Nanobody variants against a bacterial DUF86 domain-containing protein

The target is a bacterial DUF86 domain-containing protein: MRRYYYMQNNRNAYVLRCIISYCNDISETIHRFGDDYTVFKQDSVYKNATALCVLQIGELTTHLTDDFKQSYTGIPWTQIKALRNIVAHNYGKIDDESLWETITSDIPELKDYCSSIIKQFNSDA

The starting nanobody, numbered sequentially along the chain: QLQLVESGGGLVQAGGSMRLSCAASRNVRSSPMGWHRQAPGKQRELVAKIGQRFTHYADSVKGRFTISRDNTKNTVYLQMNSLKVEDTAVYYCAAHDPEYNRYYWGQGTQVTVSS

Predicted structure:
């Protein structure tokens, strides 16, 4: 029945919207603090704010269904999931260059993929 | 200062394969690196880019080209399979350096695909 199919898409779409929301928080953080790596690496508030968003994005991928992840293999789900460990593996220190490239390169790519998938869900509805 | 040196270009028959290499003068483990190409009379275009987690390919090369990275050798590779005459171009390696917020470019390597 369409009700089961609709409920599956609603759950995955909800998770994707949450991921996009954190991507937008990262963009807003960069806008407020400055798109400048030298500012970023010297500001622990900037680093901590973006690291939290990145961690939450990684956690959110565990709530996507397996069928969904198998359908969208262009996203490296295993590597995105691993983002939840970005803080836990660096006792008191985050790799500044890696986090910077994550928030300025990986996150925009992830947001674009998630947005295109949501557009597909709306078209198929 | 970041220096990029391309190698591996040359002449190949259509349908053939070729592998380009780009060696960086220092560790660029986290920095995005990529390949661009410029055919005569055309604008330089992105061919492939590799970041920490995502790869991106131009539509014209998807399924035929593969970008990969070996951080222990500070080297990025472009494996080009099923080459077509329209792949003929000068191929440039590029890398972003966040410390200076700029891209660095190699001198380019010629790839010529004959029919």
């Amino acid at each position: 029945m369409r009700r089961y199919y609709y409920m599956q898409n609603n759950r995955n779409a909800y998770v994707l919207r949450c991921i996009i929301s954190y991507c937008n928080d990262i963009s807003e953080t960069i806008h407020r603090f400055g798109d400048d790596y030298t500012v970023f690496k010297q500001d622990s508030v900037y680093k901590n704010a973006t690291a939290l968003c990145v961690l939450q994005i990684g956690e959110l991928t565990t709530h996507l269904t397996d069928d969904f992840k198998q359908s969208y293999t262009g996203i490296p789900w295993t590597q995105i999931k691993a983002l939840r460990n970005i803080v836990a593996h660096n006792y008191g220190k985050i790799d500044d260059e890696s986090l910077w490239e994550t928030i300025t390169s990986d996150i925009p790519e992830l947001k674009d993929y998630c947005s295109s998938i949501i557009k597909q869900f709306n078209s198929d509805a | 200062q970041l220096q990029l040196v391309e190698s591996g270009g040359g002449l190949v028959q259509a349908g053939g394969s070729m592998r380009l290499s780009c060696a960086a003068s220092r560790n660029v483990r986290s920095s995005p690196m990529g390949w661009h190409r410029q055919a005569p009379g055309k604008q330089r275009e992105l061919v492939a880019k590799i970041g920490q987690r995502f790869t991106h390919y131009a539509d014209s090369v998807k399924g035929r080209f593969t970008i990969s990275r070996d951080n222990t050798k500070n080297t990025v590779y472009l494996q080009m399979n099923s080459l077509k005459v329209e792949d003929t171009a000068v191929y440039y390696c590029a890398a972003h350096d966040p410390e200076y917020n700029r891209y660095y470019w190699g001198q380019g390597t010629q790839v010529t695909v004959s029919s």

Every structure and binding outcome here is computed, and none is measured.

1. With S30T/F54Q, in CDR1 and CDR2, predicted affinity falls far below that of the starting design. Binder S30 originally rests against target E97, and F54 against target P76, I80, D106, E109 and L110. The mutant cannot be placed reliably. Glutamine probably suits this partly hydrophobic patch poorly, although neither replacement is tested alone.

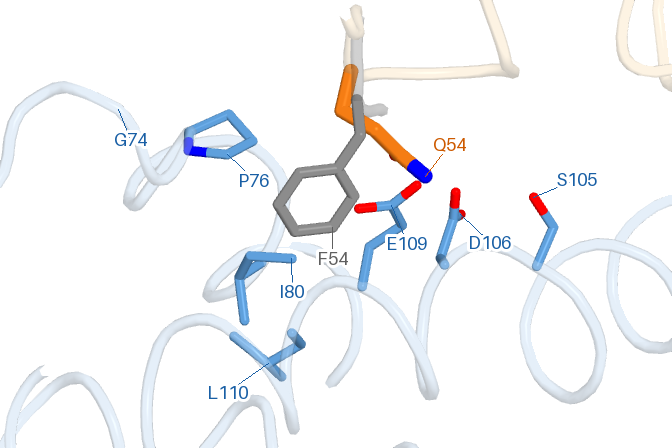
F54Q laid onto the earlier pose near target P76, I80 and L110, with the old side chain gray, the new one orange and target residues blue. The close-ups each come from a single predicted structure, whose polar contacts are dashed; a bond that most other predictions lack is treated as absent in the text.

2. As far as predicted binding goes, Q52R/R53L in CDR2 is about neutral. Binder R52 keeps a hydrogen bond to target S98, loses the one to T102 and reaches I86. Position 53 gives up its salt bridge to target D106 but adds packing on I80 and L83. Gains and losses may cancel, and the start remains the working design.

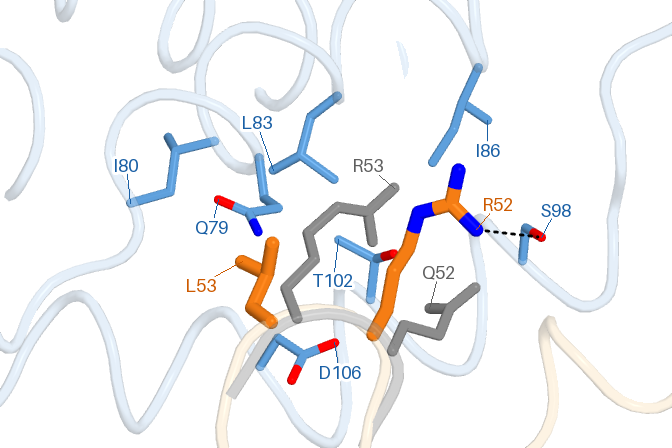
Q52R and R53L with target I80, L83, I86, S98 and D106.

3. For R53N/E99S, the computed result is a large loss of binding relative to the working design. The replacements remove the charges that pair binder R53 with target D106 and binder E99, in CDR3, with target K41. No dependable pose emerges, but losing these salt bridges without adding hydrophobic surface is a plausible cause.

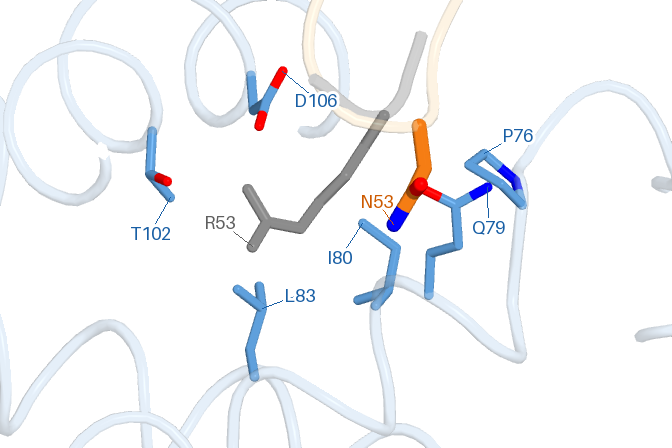
R53N laid onto the earlier pose near target Q79, T102 and D106.

4. The R53L/P98A mutant outperforms the working design in predicted binding. Binder L53 again trades the salt bridge for contact with target I80 and L83, helical residues whose hydrocarbon side chains suit leucine. In CDR3, A98 lies against target Y37 as proline did, perhaps with a less constrained backbone. Neither replacement can take sole credit, and both are carried forward.

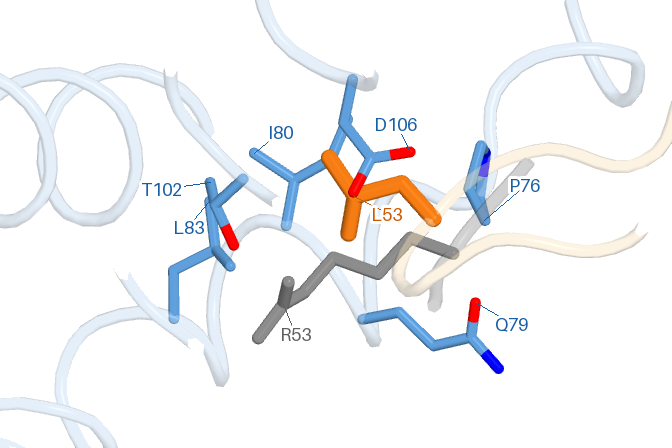
R53L with target Q79, I80, L83 and D106.

5. Q52H/L53K is predicted to make the nanobody bind worse. The pose changes, and binder H52 leaves target S98 to hydrogen-bond with E101, S105 and D106. Binder K53 forms a salt bridge with target D106 but lacks leucine's packing on Q79, I80 and L83. The new polar contacts apparently fail to repay those losses.

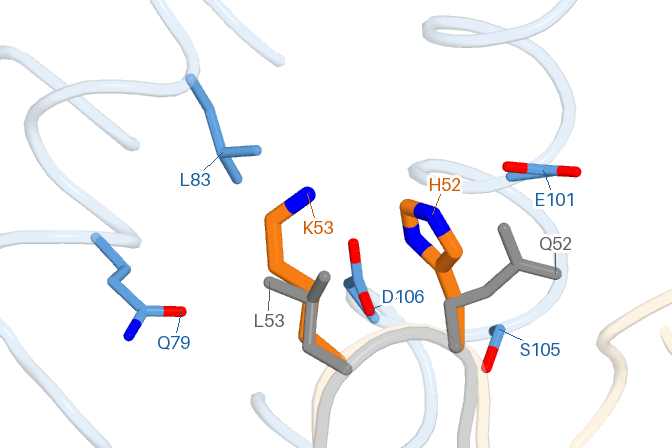
Q52H and L53K near target L83, E101, S105 and D106, with the old binder laid onto the new pose.

6. With L53V/F54I, modelled affinity rises. The smaller binder V53 still touches target L83, while I54 fits against target I75, I80 and L110. The backbone at both positions hydrogen-bonds to target D106, and binder K49 regains a salt bridge with target E109. The branched pair may seat CDR2 more favorably, and it joins A98 in the working design.

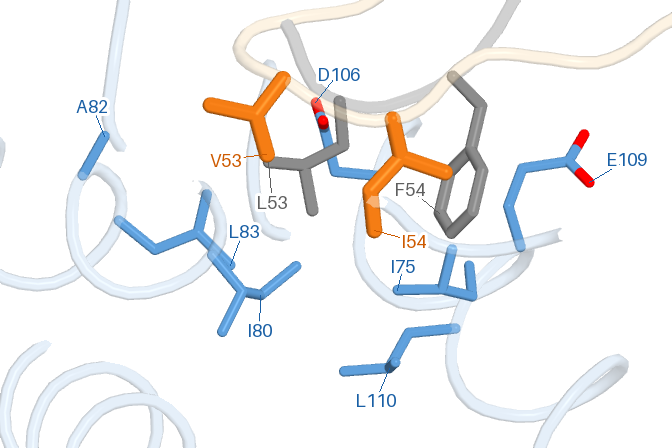
L53V and F54I with target I75, I80, L83, D106 and L110.

7. For predicted binding, V53L/A98P is strongly detrimental. It alters the binder residues that meet target L83 and Y37, and the resulting pose is too uncertain to explain the loss. Leucine and proline are tolerated together in mutant 2, so their effect probably depends on neighbors such as binder I54.

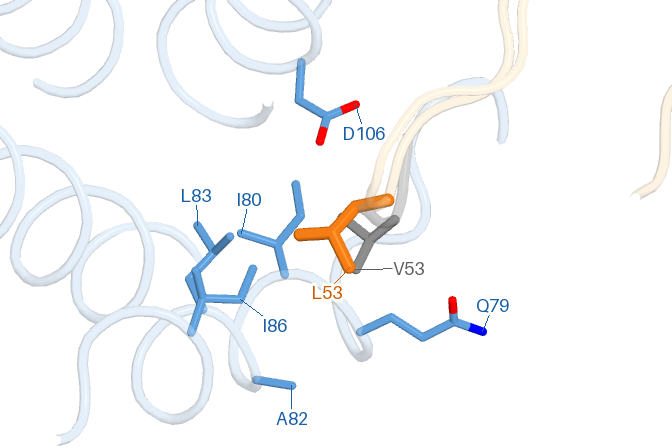
V53L with target I80, L83, I86 and D106.

8. When binding is computed for I54F/A98P, the result is a loss. Binder F54 reaches target P76 and Y113 but gives up I75, I80 and the backbone hydrogen bond to D106. Binder P98 keeps contact with target Y37, while binder D97 now lies near target E97. Repulsion between these acids may contribute, as may the lost salt bridge from binder K49 to target E109.

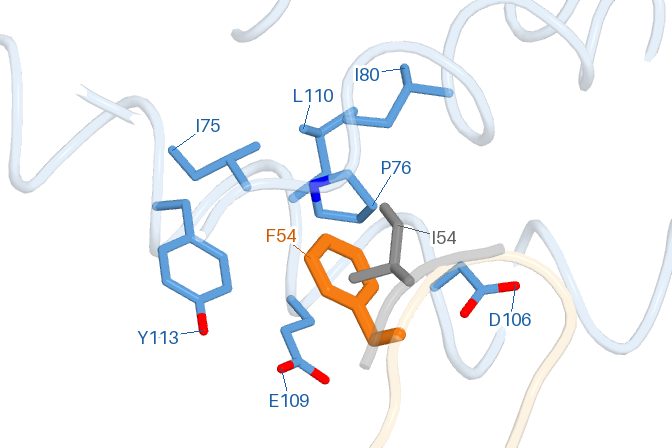
I54F with target I75, P76, I80, D106 and Y113.

9. The CDR1 mutant R29K/S30I underperforms the working design in modelled binding. Binder K29 gains a salt bridge with target D95 and a hydrogen bond to S98, where arginine had no stable partner. However, I30 lacks serine's hydroxyl and its bond to target S98, and binder P32 comes away from target E101. These losses may outweigh the added charge pairing.

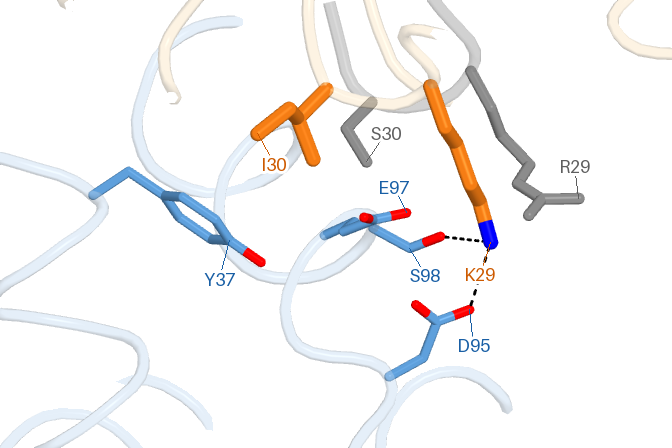
R29K and S30I near target Y37, D95, E97 and S98, with the old binder laid onto the new pose.

10. S30N/E99D is expected to make the nanobody bind far worse. Locally little seems amiss: binder N30 hydrogen-bonds to target E97 and S98, and D99 keeps the salt bridge with target K41. Elsewhere, binder H96 loses its hydrogen bond to target E101, and Q52 leaves target I86 and D106. The contacts do not clearly account for so large a drop.

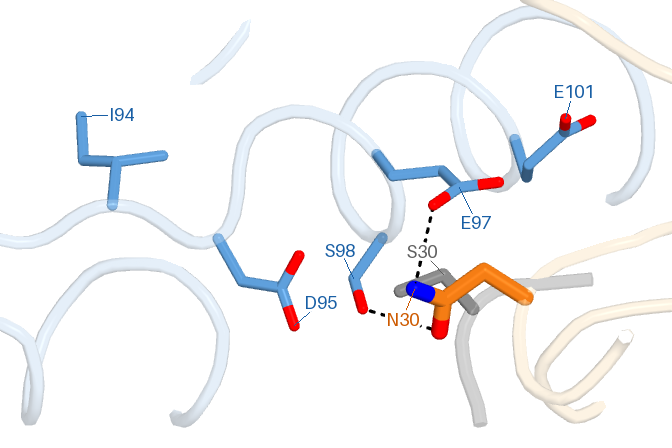
S30N with target D95, E97, S98 and E101.

11. With S30R/I54M, predicted affinity stays about where it was. Binder R30 exchanges a hydrogen bond to target S98 for a salt bridge with D95. The flexible, nonpolar M54 still covers target I80 and L110 and keeps the backbone bond to D106, suggesting that this patch accepts several hydrophobic shapes. Neither replacement is retained.

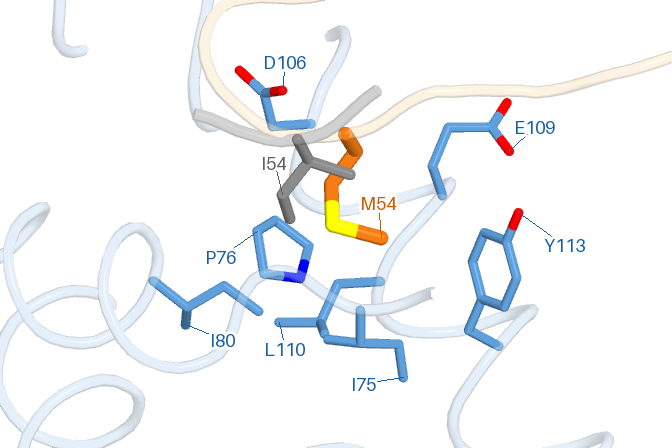
I54M with target P76, I80, D106, L110 and Y113.

12. As far as computed binding goes, G51T/I54F is beneficial. In CDR2, G51 only grazes target S105 and D106, whereas threonine hydrogen-bonds to D106. Binder F54 rests on target P76 and L110, and Q52 gains hydrogen bonds to target S98 and T102, although the binder's K49 salt bridge is lost. This polar network may explain the gain, but T51 is not tested alone. Both replacements enter the working design.

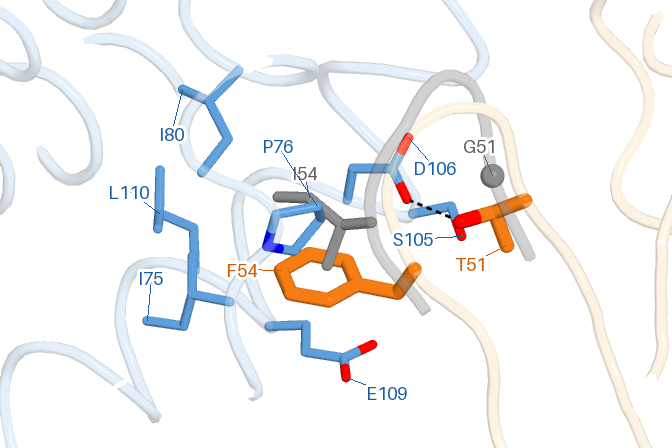
G51T and I54F with target P76, S105, D106 and L110.

13. For H96Y/E99Q in CDR3, the predicted result is a loss of binding. Binder Y96 touches target E101 without the hydrogen bond that histidine makes. Uncharged Q99 cannot form the salt bridge with target K41 and scarcely meets the surface. Either missing polar interaction could be responsible.

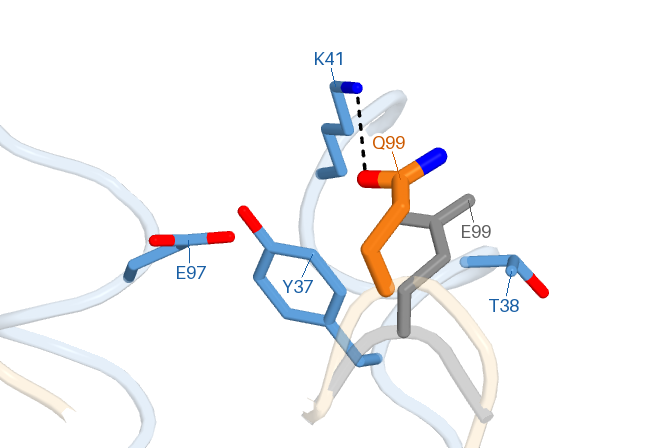
E99Q with target Y37, T38 and K41.

14. The S30G/E99D mutant roughly parallels the working design in predicted binding. Binder positions 30 and 52 lose their hydrogen bonds to target S98. In possible compensation, D99 keeps the bridge to target K41 and touches Y37, while the binder's V53 backbone bonds to target D106. Aspartate at 99 is thus tolerable here, despite mutant 10. The working design is unchanged.

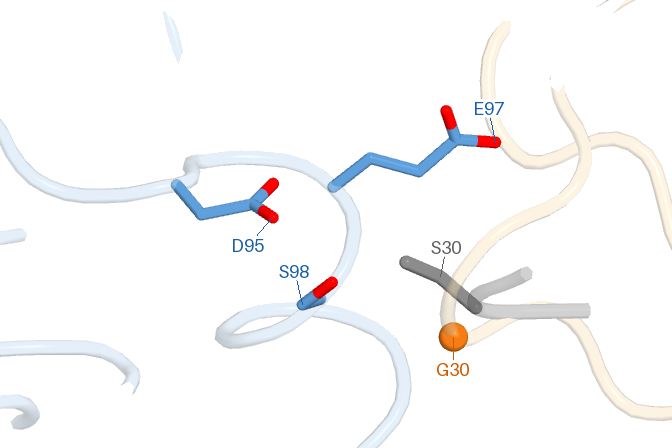
S30G with target D95, E97 and S98.

15. S30T/Q52I makes the nanobody bind worse in the prediction. Both new side chains touch target S98, but neither hydrogen-bonds to it, and the bond from binder Q52 to target T102 also disappears. Since mutant 14 tolerates losing the S98 bonds, the cost may lie at T102 or in the lack of compensating contacts.

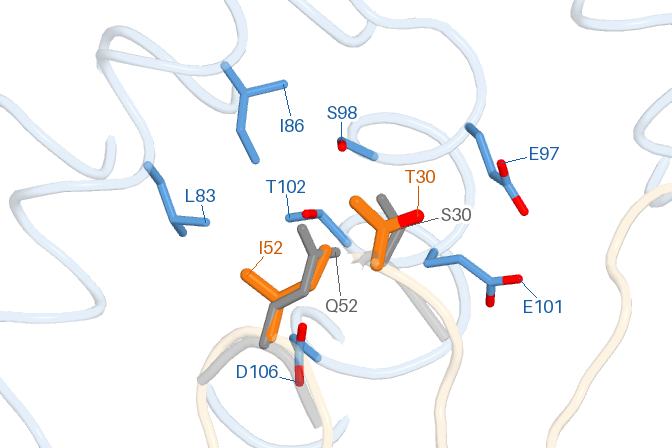
S30T and Q52I with target E97, S98 and T102.

16. With R29N/A98Y, computed affinity falls steeply. Binder position 29 has little contact before or after. The bulky Y98 spreads from target Y37 onto E97, W100 and E101, while binder S30 loses its packing and Q52 its bond to the backbone of target S98. Tyrosine may be displacing the other loops, although R29N could also contribute.

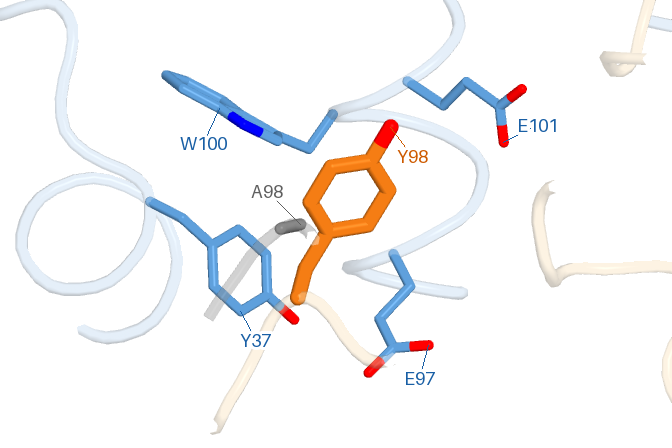
A98Y with target Y37, E97, W100 and E101.

17. For modelled binding, S30T/H96N is severely detrimental. Binder T30 again loses contact with target E97 and the hydrogen bonds to S98, while N96 preserves a hydrogen bond to target E101. The drop exceeds that of mutant 15, which shares S30T, suggesting that histidine supplies something the contacts do not reveal.

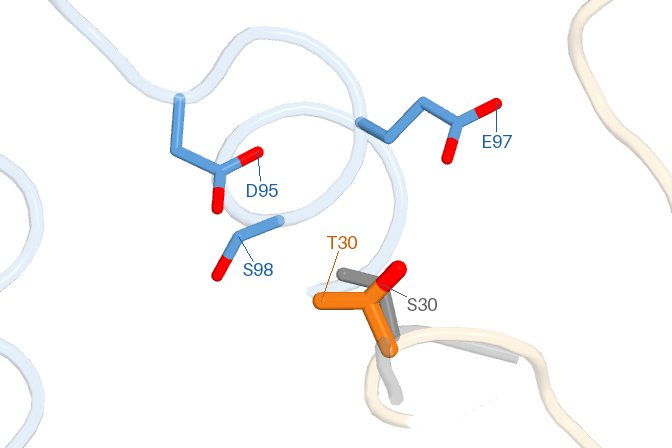
S30T with target D95, E97 and S98.

18. When binding is predicted for P32Y/V53H, the result is a large loss. In the working design, P32 of CDR1 lies against target E101, and V53 against target L83 and D106. The larger aromatic replacements may crowd these helical surfaces, but the mutant gives no trustworthy pose from which to judge.

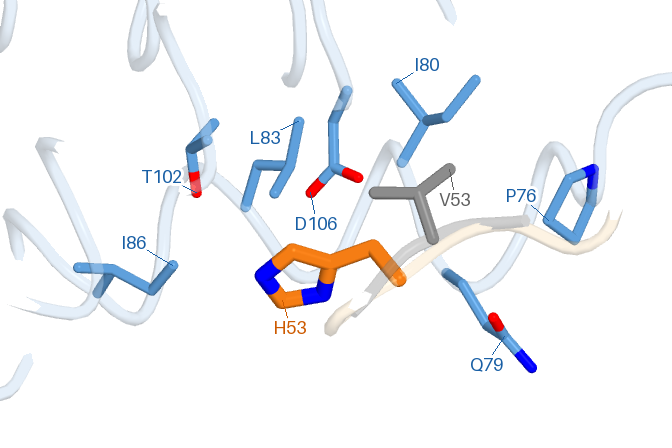
V53H with target I80, L83, T102 and D106.

The best design overall is mutant 12, which differs from the start by G51T/R53V/P98A and is predicted to bind far better, with a confidently modelled interface: QLQLVESGGGLVQAGGSMRLSCAASRNVRSSPMGWHRQAPGKQRELVAKITQVFTHYADSVKGRFTISRDNTKNTVYLQMNSLKVEDTAVYYCAAHDAEYNRYYWGQGTQVTVSS

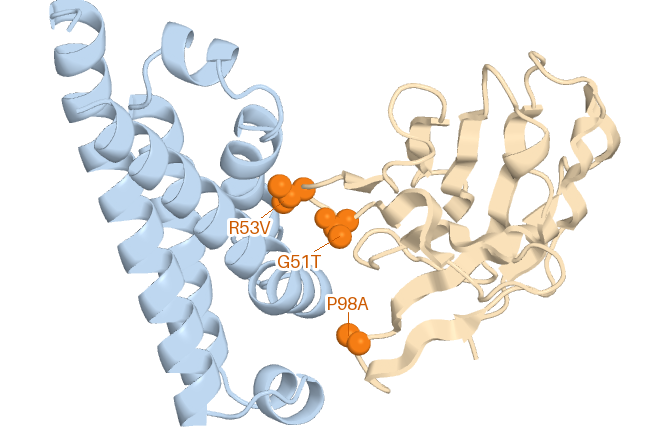
The final complex, with the target pale blue, the binder pale orange and the side chains of G51T/R53V/P98A as orange spheres.

The predictions favor a CDR2 that combines hydrophobic packing with hydrogen bonds. Binder position 53 does best with a compact aliphatic residue, valine, against target L83. Position 54 calls for a sizable nonpolar side chain near target L110, with phenylalanine, isoleucine and methionine each serving in a suitable context. Around them, binder T51 hydrogen-bonds to target D106, Q52 to target S98 and T102, and H56 to target E109.

In the binder's other loops, the predictions favor a small residue at 30 beside target S98, proline at 32 and histidine at 96 against target E101, alanine at 98 on target Y37, and an acid at 99 facing target K41. They disfavor glutamine at 54, asparagine, lysine or histidine at 53, threonine or isoleucine at 30, tyrosine at 32 or 98, a return to proline at 98, and loss of the charge at 99. Because the replacements come in pairs, each of these preferences is an inference that may depend on the neighboring residues.